# Tuning a nanobody against an archaeal PepSY domain

The target is a PepSY domain-containing protein from Archaea. The site spans part of a helix, a stretch of β-strands and nearby loops, and the binder is a 124-residue nanobody.

Target sequence: MLDFAQGVERVKKHMKLAFNIEDFNITMAKQEKDQTNEREVWRYNIEFISGGKQSKAMIEINATTGDVILFQRESQWRL

Starting nanobody: QVQLQESGGGLVQAGGSLRLSCAASGRTSSLYSMGWFRQAPGKEREFVAAIILDQGFTYDADSVKGRFAISRDNAKNTVYLQMNSLKPEDTAVYYCAASPRDGISQRRSFYDYWGQGTQVTVSS

A model of the two together, with the target as the first chain:
Amino acid sequence: MLDFAQGVERVKKHMKLAFNIEDFNITMAKQEKDQTNEREVWRYNIEFISGGKQSKAMIEINATTGDVILFQRESQWRL
Amino acid sequence: QVQLQESGGGLVQAGGSLRLSCAASGRTSSLYSMGWFRQAPGKEREFVAAIILDQGFTYDADSVKGRFAISRDNAKNTVYLQMNSLKPEDTAVYYCAASPRDGISQRRSFYDYWGQGTQVTVSS
Repeated sequence: MLDFAQGVERVKKHMKLAFNIEDFNITMAKQEKDQTNEREVWRYNIEFISGGKQSKAMIEINATTGDVILFQRESQWRL
Repeated sequence: QVQLQESGGGLVQAGGSLRLSCAASGRTSSLYSMGWFRQAPGKEREFVAAIILDQGFTYDADSVKGRFAISRDNAKNTVYLQMNSLKPEDTAVYYCAASPRDGISQRRSFYDYWGQGTQVTVSS
């Protein structure tokens, strides 16, 4: 299982590959069970600058495989 | 609103290939991501693959990695699922899904729009 730091490395890779973003801050991290698939996930809240403005997003990493399960900007995650 | 129509399903022998298509119509400019889910009889709808429409970044389920590939043709508002090395356990109704949310996910609840499904049957 990935620990906190290994999950952060996967977040870094995703942000670089998908968005070409290297600098971001983690404002919250939590490991929890994904009810839908009975798997452990790392959930990170992140902040970064995009287009000159601060953006916030949530990203979830499969704690076993390191795969990205979810990436969503904050304006759409409040549901 | 957005409407999704799947096509390309059918009967195929194990080891064979199929390509599914999903055409989106309506307010398609609002969509950020599209994907494929499948549902076998008596089972819940499960994630197969998804793509961010603008960038082409993809997620694939572990069970289909290396065998299935999602792609898109934005000029036609269409996504495809190329399915290779098919197995009997791939038998299911395949559903196209789309999301106006700024992101991408393996979770069903992330997607607001759904097609009616296309049957894929893989015989041994």

Numbering runs sequentially along each chain, with no antibody scheme applied. All structures and binding effects here come from computation, and none has been measured.

At the start, the nanobody's CDR3 loop forms backbone hydrogen bonds with the target's I69, F71 and R73, while CDR2 rests against the target's helix at H14, A18 and F19. Each variant makes swaps in the current lead, initially the starting nanobody, and is compared with it.

## G103→S/Q106→E

With G103→S/Q106→E, predicted binding heads sharply downward. In the lead's CDR3, G103 grazes the target's F71 and Q72, while Q106 lies against the target's I69 and pairs backbones with it. The variant has no reliable placement. Added bulk at 103 or negative charge at 106 could be responsible.

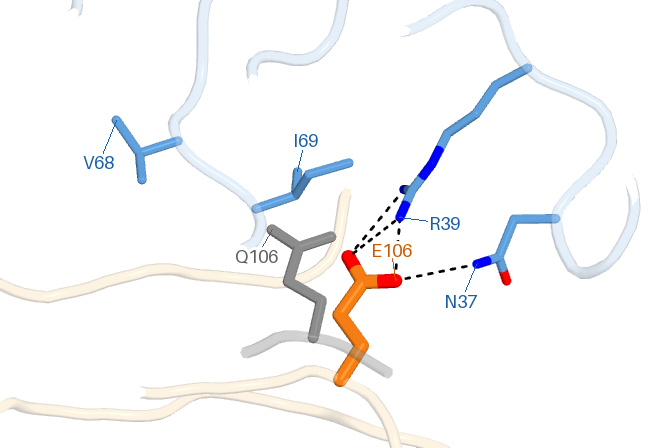
Q106→E near target residues N37, R39, V68 and I69, with the old side chain gray, the new one orange and the target's residues blue. Each close-up shows one of several predicted models, with close polar atoms joined by dashes; the text follows the consensus of the predictions, so the two can differ.

## F57→S/G103→D

The F57→S/G103→D variant is predicted to perform far worse than the current lead. F57 in CDR2 covers the target's H14 and A18, which serine is probably too small to do. Aspartate meanwhile puts a charge beside the target's strand. No clear binding mode emerges, and the two effects can't be separated.

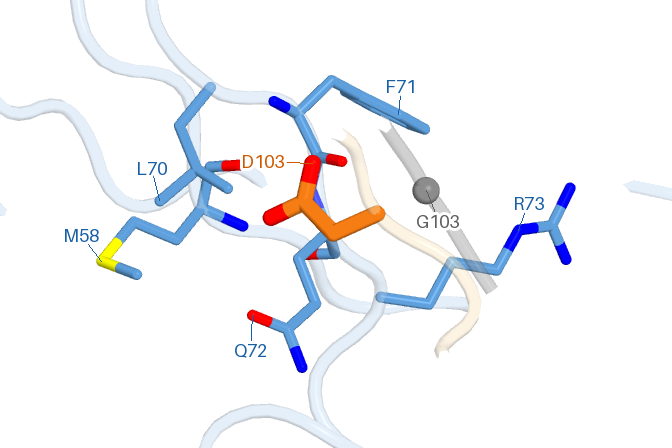
G103→D laid onto the earlier design's pose, near target residues L70, F71, Q72 and R73.

## Y32→N/D102→I

Introducing Y32→N/D102→I brings a large predicted impairment, with no dependable pose. Y32 in CDR1 has no lasting target contact, whereas D102 in CDR3 touches the target's R73 and Q76. Losing an acid beside that arginine is the likelier problem, though Y32 could matter indirectly.

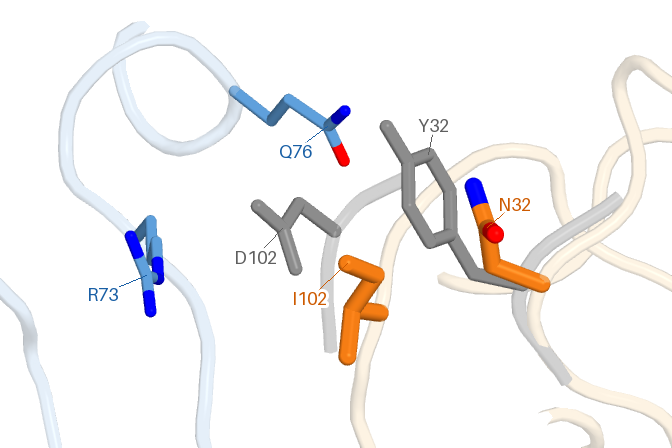
D102→I/Y32→N laid onto the earlier design's pose, with target residues R73 and Q76.

## F110→M

F110→M should come out far behind the current lead. The CDR3 phenylalanine rests on the target's L70 and Q72, and with methionine the complex becomes uncertain. Both side chains are hydrophobic, so this surface may need the flat, rigid shape of a ring.

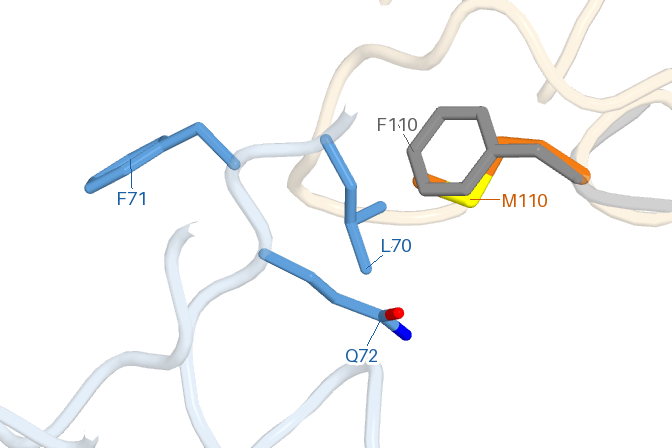
F110→M beside target residues L70, F71 and Q72.

## Y59→E/I104→P

The computed binding verdict for Y59→E/I104→P is much worse, with no convincing placement. Y59 in CDR2 leans on the target's H14 and V68, and I104 in CDR3 pairs backbones with the target's F71. Proline lacks a backbone NH and may disrupt that pairing, while glutamate brings charge to a partly hydrophobic patch.

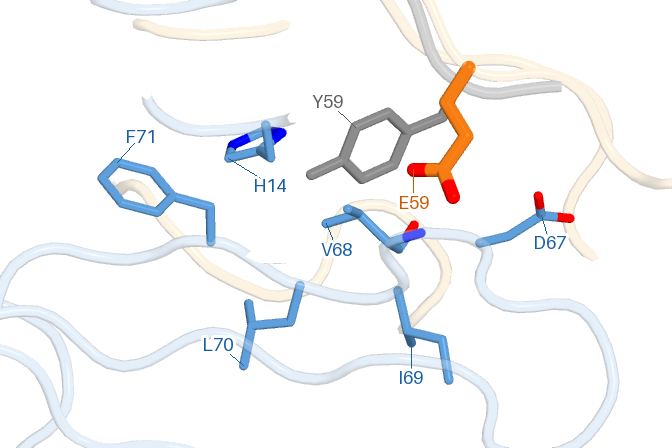
Y59→E laid onto the earlier design's pose, near target residues H14, D67, V68 and F71.

## Y59→W

Y59→W alone sends predicted binding steeply down. Tryptophan keeps the aromatic character that tyrosine offers the target's H14 and V68, yet the nanobody finds no clear position. The larger ring may simply not fit here.

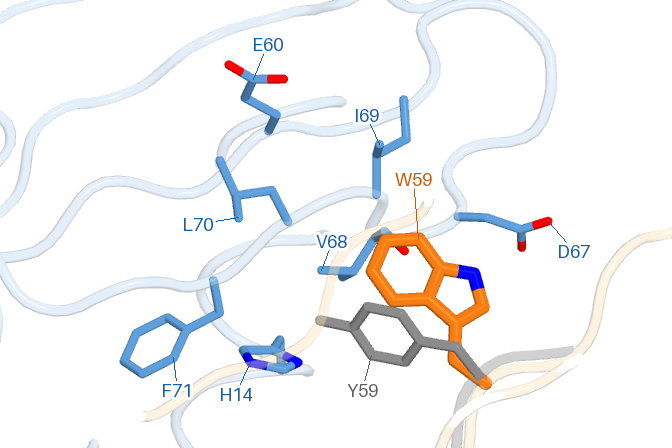
Y59→W laid onto the earlier design's pose, near target residues H14, V68 and F71.

## F110→N

Against the target, the modelled F110→N variant does far worse than the current lead and has no trustworthy pose. Small, polar asparagine is a poor stand-in for a ring lying over the target's L70 and Q72. Together with the methionine result, this suggests a need for broad, flat coverage.

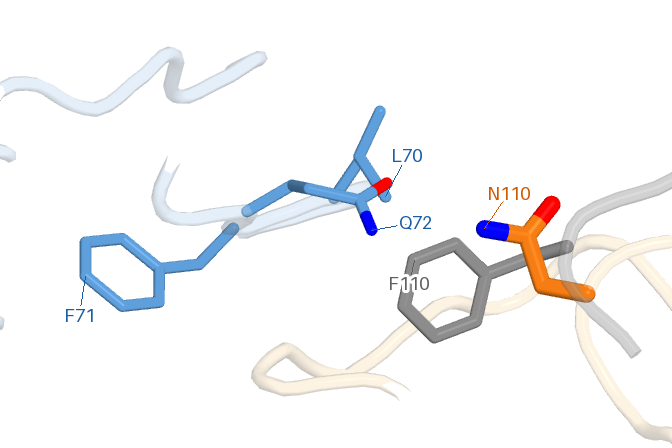
F110→N beside target residues L70, F71 and Q72.

## Q106→L

If Q106→L is introduced, the expected result is a severe impairment. Leucine could in principle keep both the backbone pairing and the packing with the target's I69, yet the pose is unresolved. Those contacts don't explain the loss, which hints at a role for glutamine's polar tip.

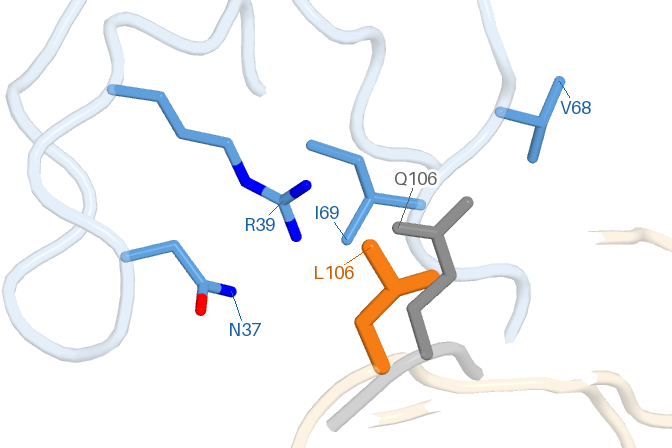
Q106→L laid onto the earlier design's pose, near target residues N37, R39, V68 and I69.

## S105→G

S105→G should finish behind the current lead. The CDR3 serine hydrogen-bonds to the backbone of the target's I69 and sits against its L70, but glycine only brushes them. The binder's Y32 picks up a contact with the target's R78, apparently too little to offset the missing hydroxyl and a potentially looser loop.

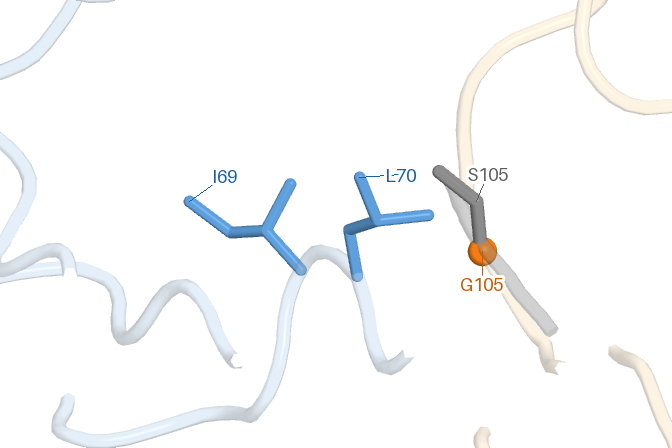
S105→G beside target residues I69 and L70.

## Y59→Q/F110→G

For Y59→Q/F110→G, the predicted verdict is a major setback, with no well-defined complex. Two rings go at once, one from the target's H14 and V68 and the other from its L70 and Q72. Earlier results at 110 make that swap a suspect, but Y59→Q may contribute.

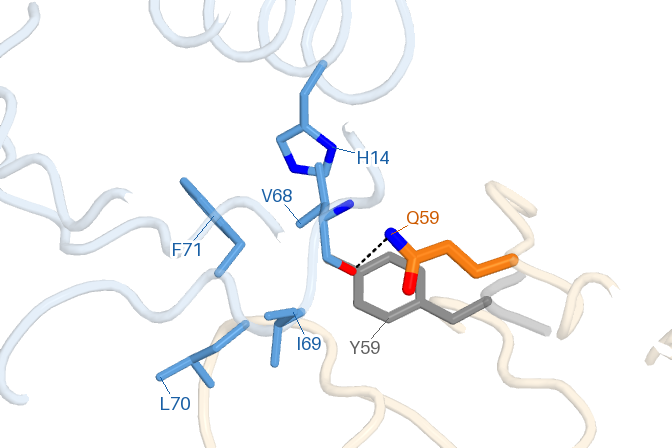
Y59→Q near target residues H14, V68, I69, L70 and F71.

## R107→T

With R107→T, the direction of predicted binding is strongly downward. R107 in CDR3 forms salt bridges with the target's D34 and E60 and lies along its I69. Threonine has neither the charge nor the reach, which plausibly explains why no reliable pose remains.

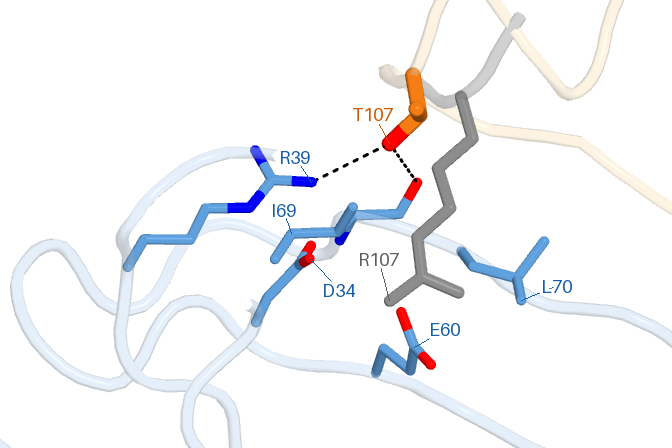
R107→T near target residues D34, R39, E60 and I69.

## P100→K/D102→Q

The P100→K/D102→Q variant performs far worse than the current lead in the prediction, and its placement is uncertain. Both original residues make backbone hydrogen bonds to the target's Q76. Losing proline may loosen CDR3, and the pair also makes the loop more positive near the target's R73. Either could hurt.

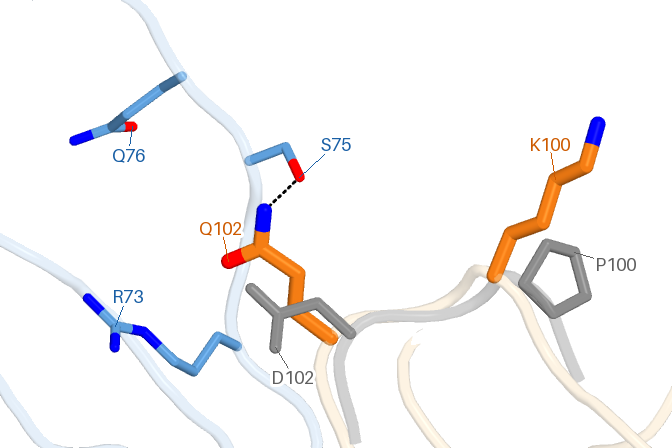
D102→Q/P100→K near target residues R73, S75 and Q76.

## Q55→V/D102→F

Introducing Q55→V/D102→F is expected to impair binding heavily. Q55 in CDR2 rests on the target's F19 and D102 on its R73, and the hydrophobic replacements give no settled pose. Every variant lacking D102 has fared badly, but always with another swap, so the case for aspartate is circumstantial.

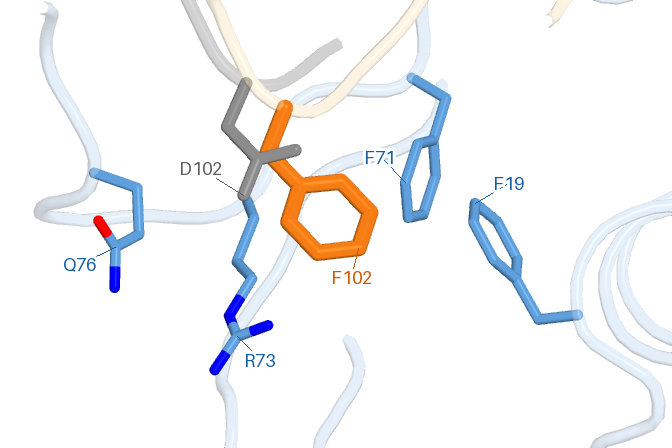
D102→F near target residues F19, F71, R73 and Q76.

## Y59→S/I104→W

Y59→S/I104→W should come out ahead of the current lead. Serine gives up tyrosine's contacts with the target's H14 and V68, and W104 takes over. It keeps the backbone pairing with the target's F71, packs against V68 and F71, and hydrogen-bonds to H14. The binder's R101 also gains contact with the target's Q72.

Shrinking 59 may make room for the tryptophan, so that the same patch is served from CDR3. Neither swap is tested alone, and both carry forward in the new lead.

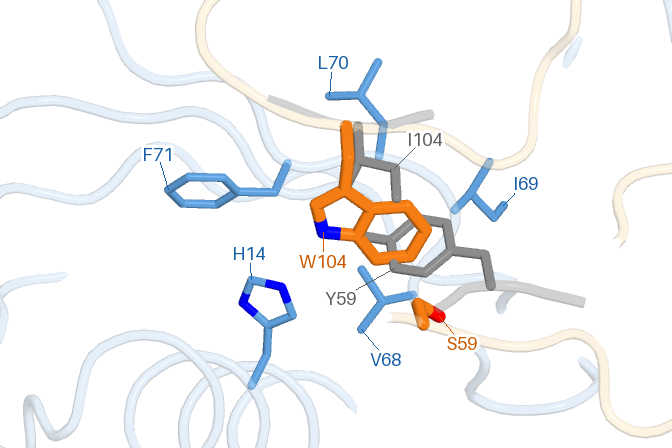
I104→W/Y59→S near target residues H14, V68, I69, L70 and F71.

## G103→D

The computed verdict for G103→D is much worse than the current lead, with no credible pose. Glycine only skims the target's F71 and Q72, yet this swap alone is enough to do the damage. Flanked by residues that pair with the target's strand, position 103 may need glycine's small size or backbone freedom.

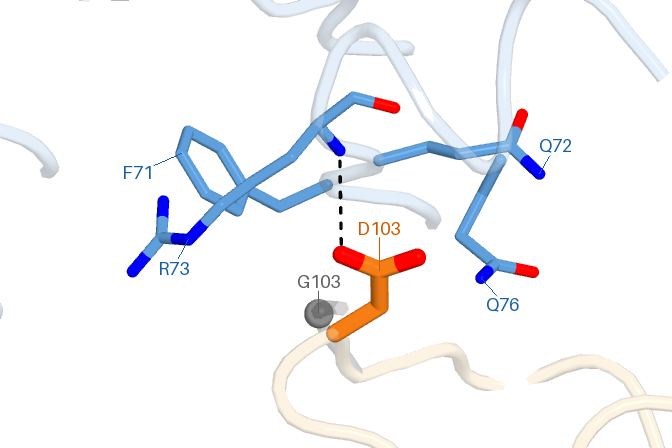
G103→D near target residues F71, Q72, R73 and Q76.

## F110→G

F110→G moves predicted binding far downward. Glycine keeps no steady hold on the target's L70 or Q72, and the binder's S105 loses its hydrogen bond to I69 and its contact with L70. New packing of binder I52 on target F19 and binder W104 on target H14 doesn't compensate. The ring seems to support neighboring contacts as well as its own.

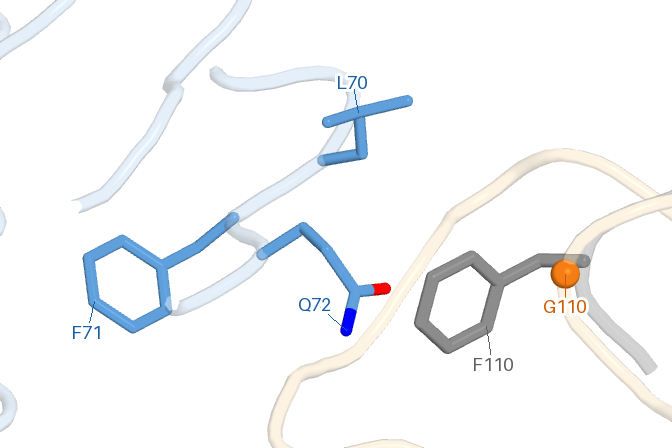
F110→G beside target residues L70, F71 and Q72.

## Q55→E

Against the target, the Q55→E variant is predicted to outperform the current lead. Glutamine's hydrogen bond to the backbone of the target's A18 goes, but glutamate still rests on F19 and adds a salt bridge to R73. The binder's F57 also reaches the target's L17. A similar shape with a complementary charge is a plausible explanation, and E55 joins the lead.

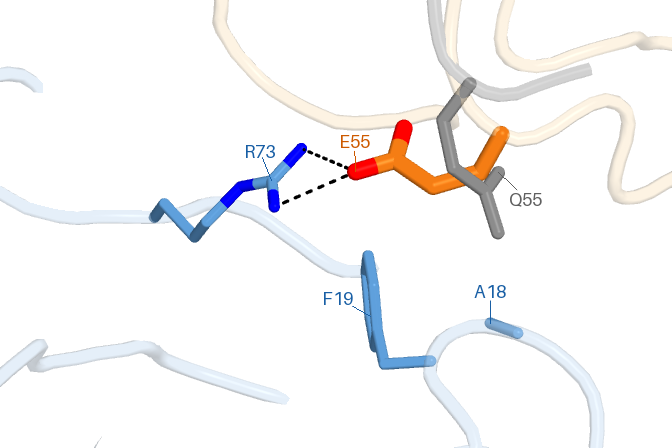
Q55→E beside target residues A18, F19 and R73.

## I52→L

Adding I52→L is expected to improve binding over the current lead. In CDR2, isoleucine hardly reaches the target's F19, while leucine, which branches farther from the backbone, settles against the ring. The salt bridge from binder E55 to target R73 disappears, so the better hydrophobic fit appears to outweigh it. L52 is kept.

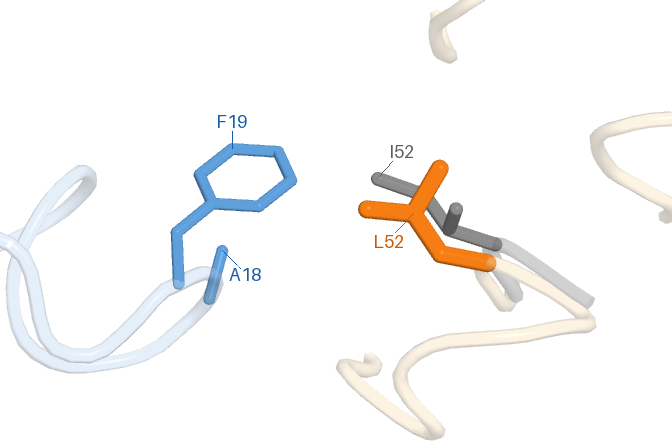
I52→L beside target residues A18 and F19.

## What this target wants from a binder

The best design carries I52→L/Q55→E/Y59→S/I104→W. It is predicted to bind far better than the starting nanobody, with a confidently modelled interface.

Final nanobody: QVQLQESGGGLVQAGGSLRLSCAASGRTSSLYSMGWFRQAPGKEREFVAAILLDEGFTSDADSVKGRFAISRDNAKNTVYLQMNSLKPEDTAVYYCAASPRDGWSQRRSFYDYWGQGTQVTVSS

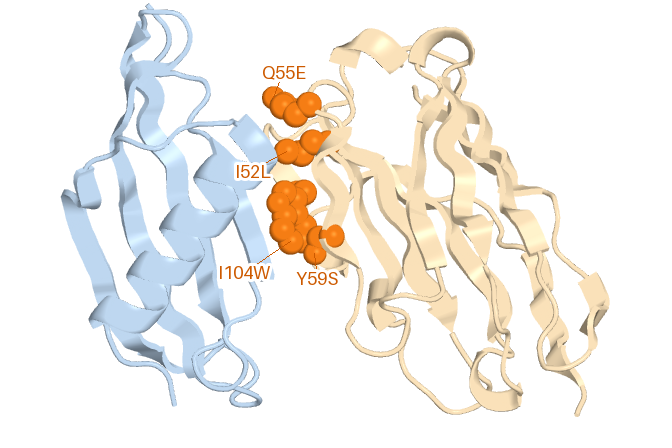
The whole final complex, with the target pale blue, the binder pale orange and side chains that differ from the start as orange spheres.

The predictions favor a CDR3 that pairs backbones with the target's I69, F71 and R73 through binder positions 106, 104 and 102. Within that loop, they favor glycine at 103, serine's hydroxyl at 105 and glutamine at 106, whose side chain hydrogen-bonds to the backbone of the target's V68 in the final model. R107 provides a long, positive side chain for the target's D34 and E60. D102 ends up in a salt bridge with the target's R73, though its importance is never isolated.

Around that core, the models reward well-fitted packing. That means phenylalanine at 110 over the target's L70 and Q72, and tryptophan at 104, paired with a small serine at 59, against the target's H14 and V68. On the helix, binder L52 and E55 meet the target's F19, while F57 covers H14, L17 and A18.

The predictions argue against adding a side chain at 103, removing the ring at 110, stripping the polar or charged groups from 105 to 107, or enlarging 59 to tryptophan. Hydrophobicity alone is no guide here, since the side chain's shape appears to matter just as much.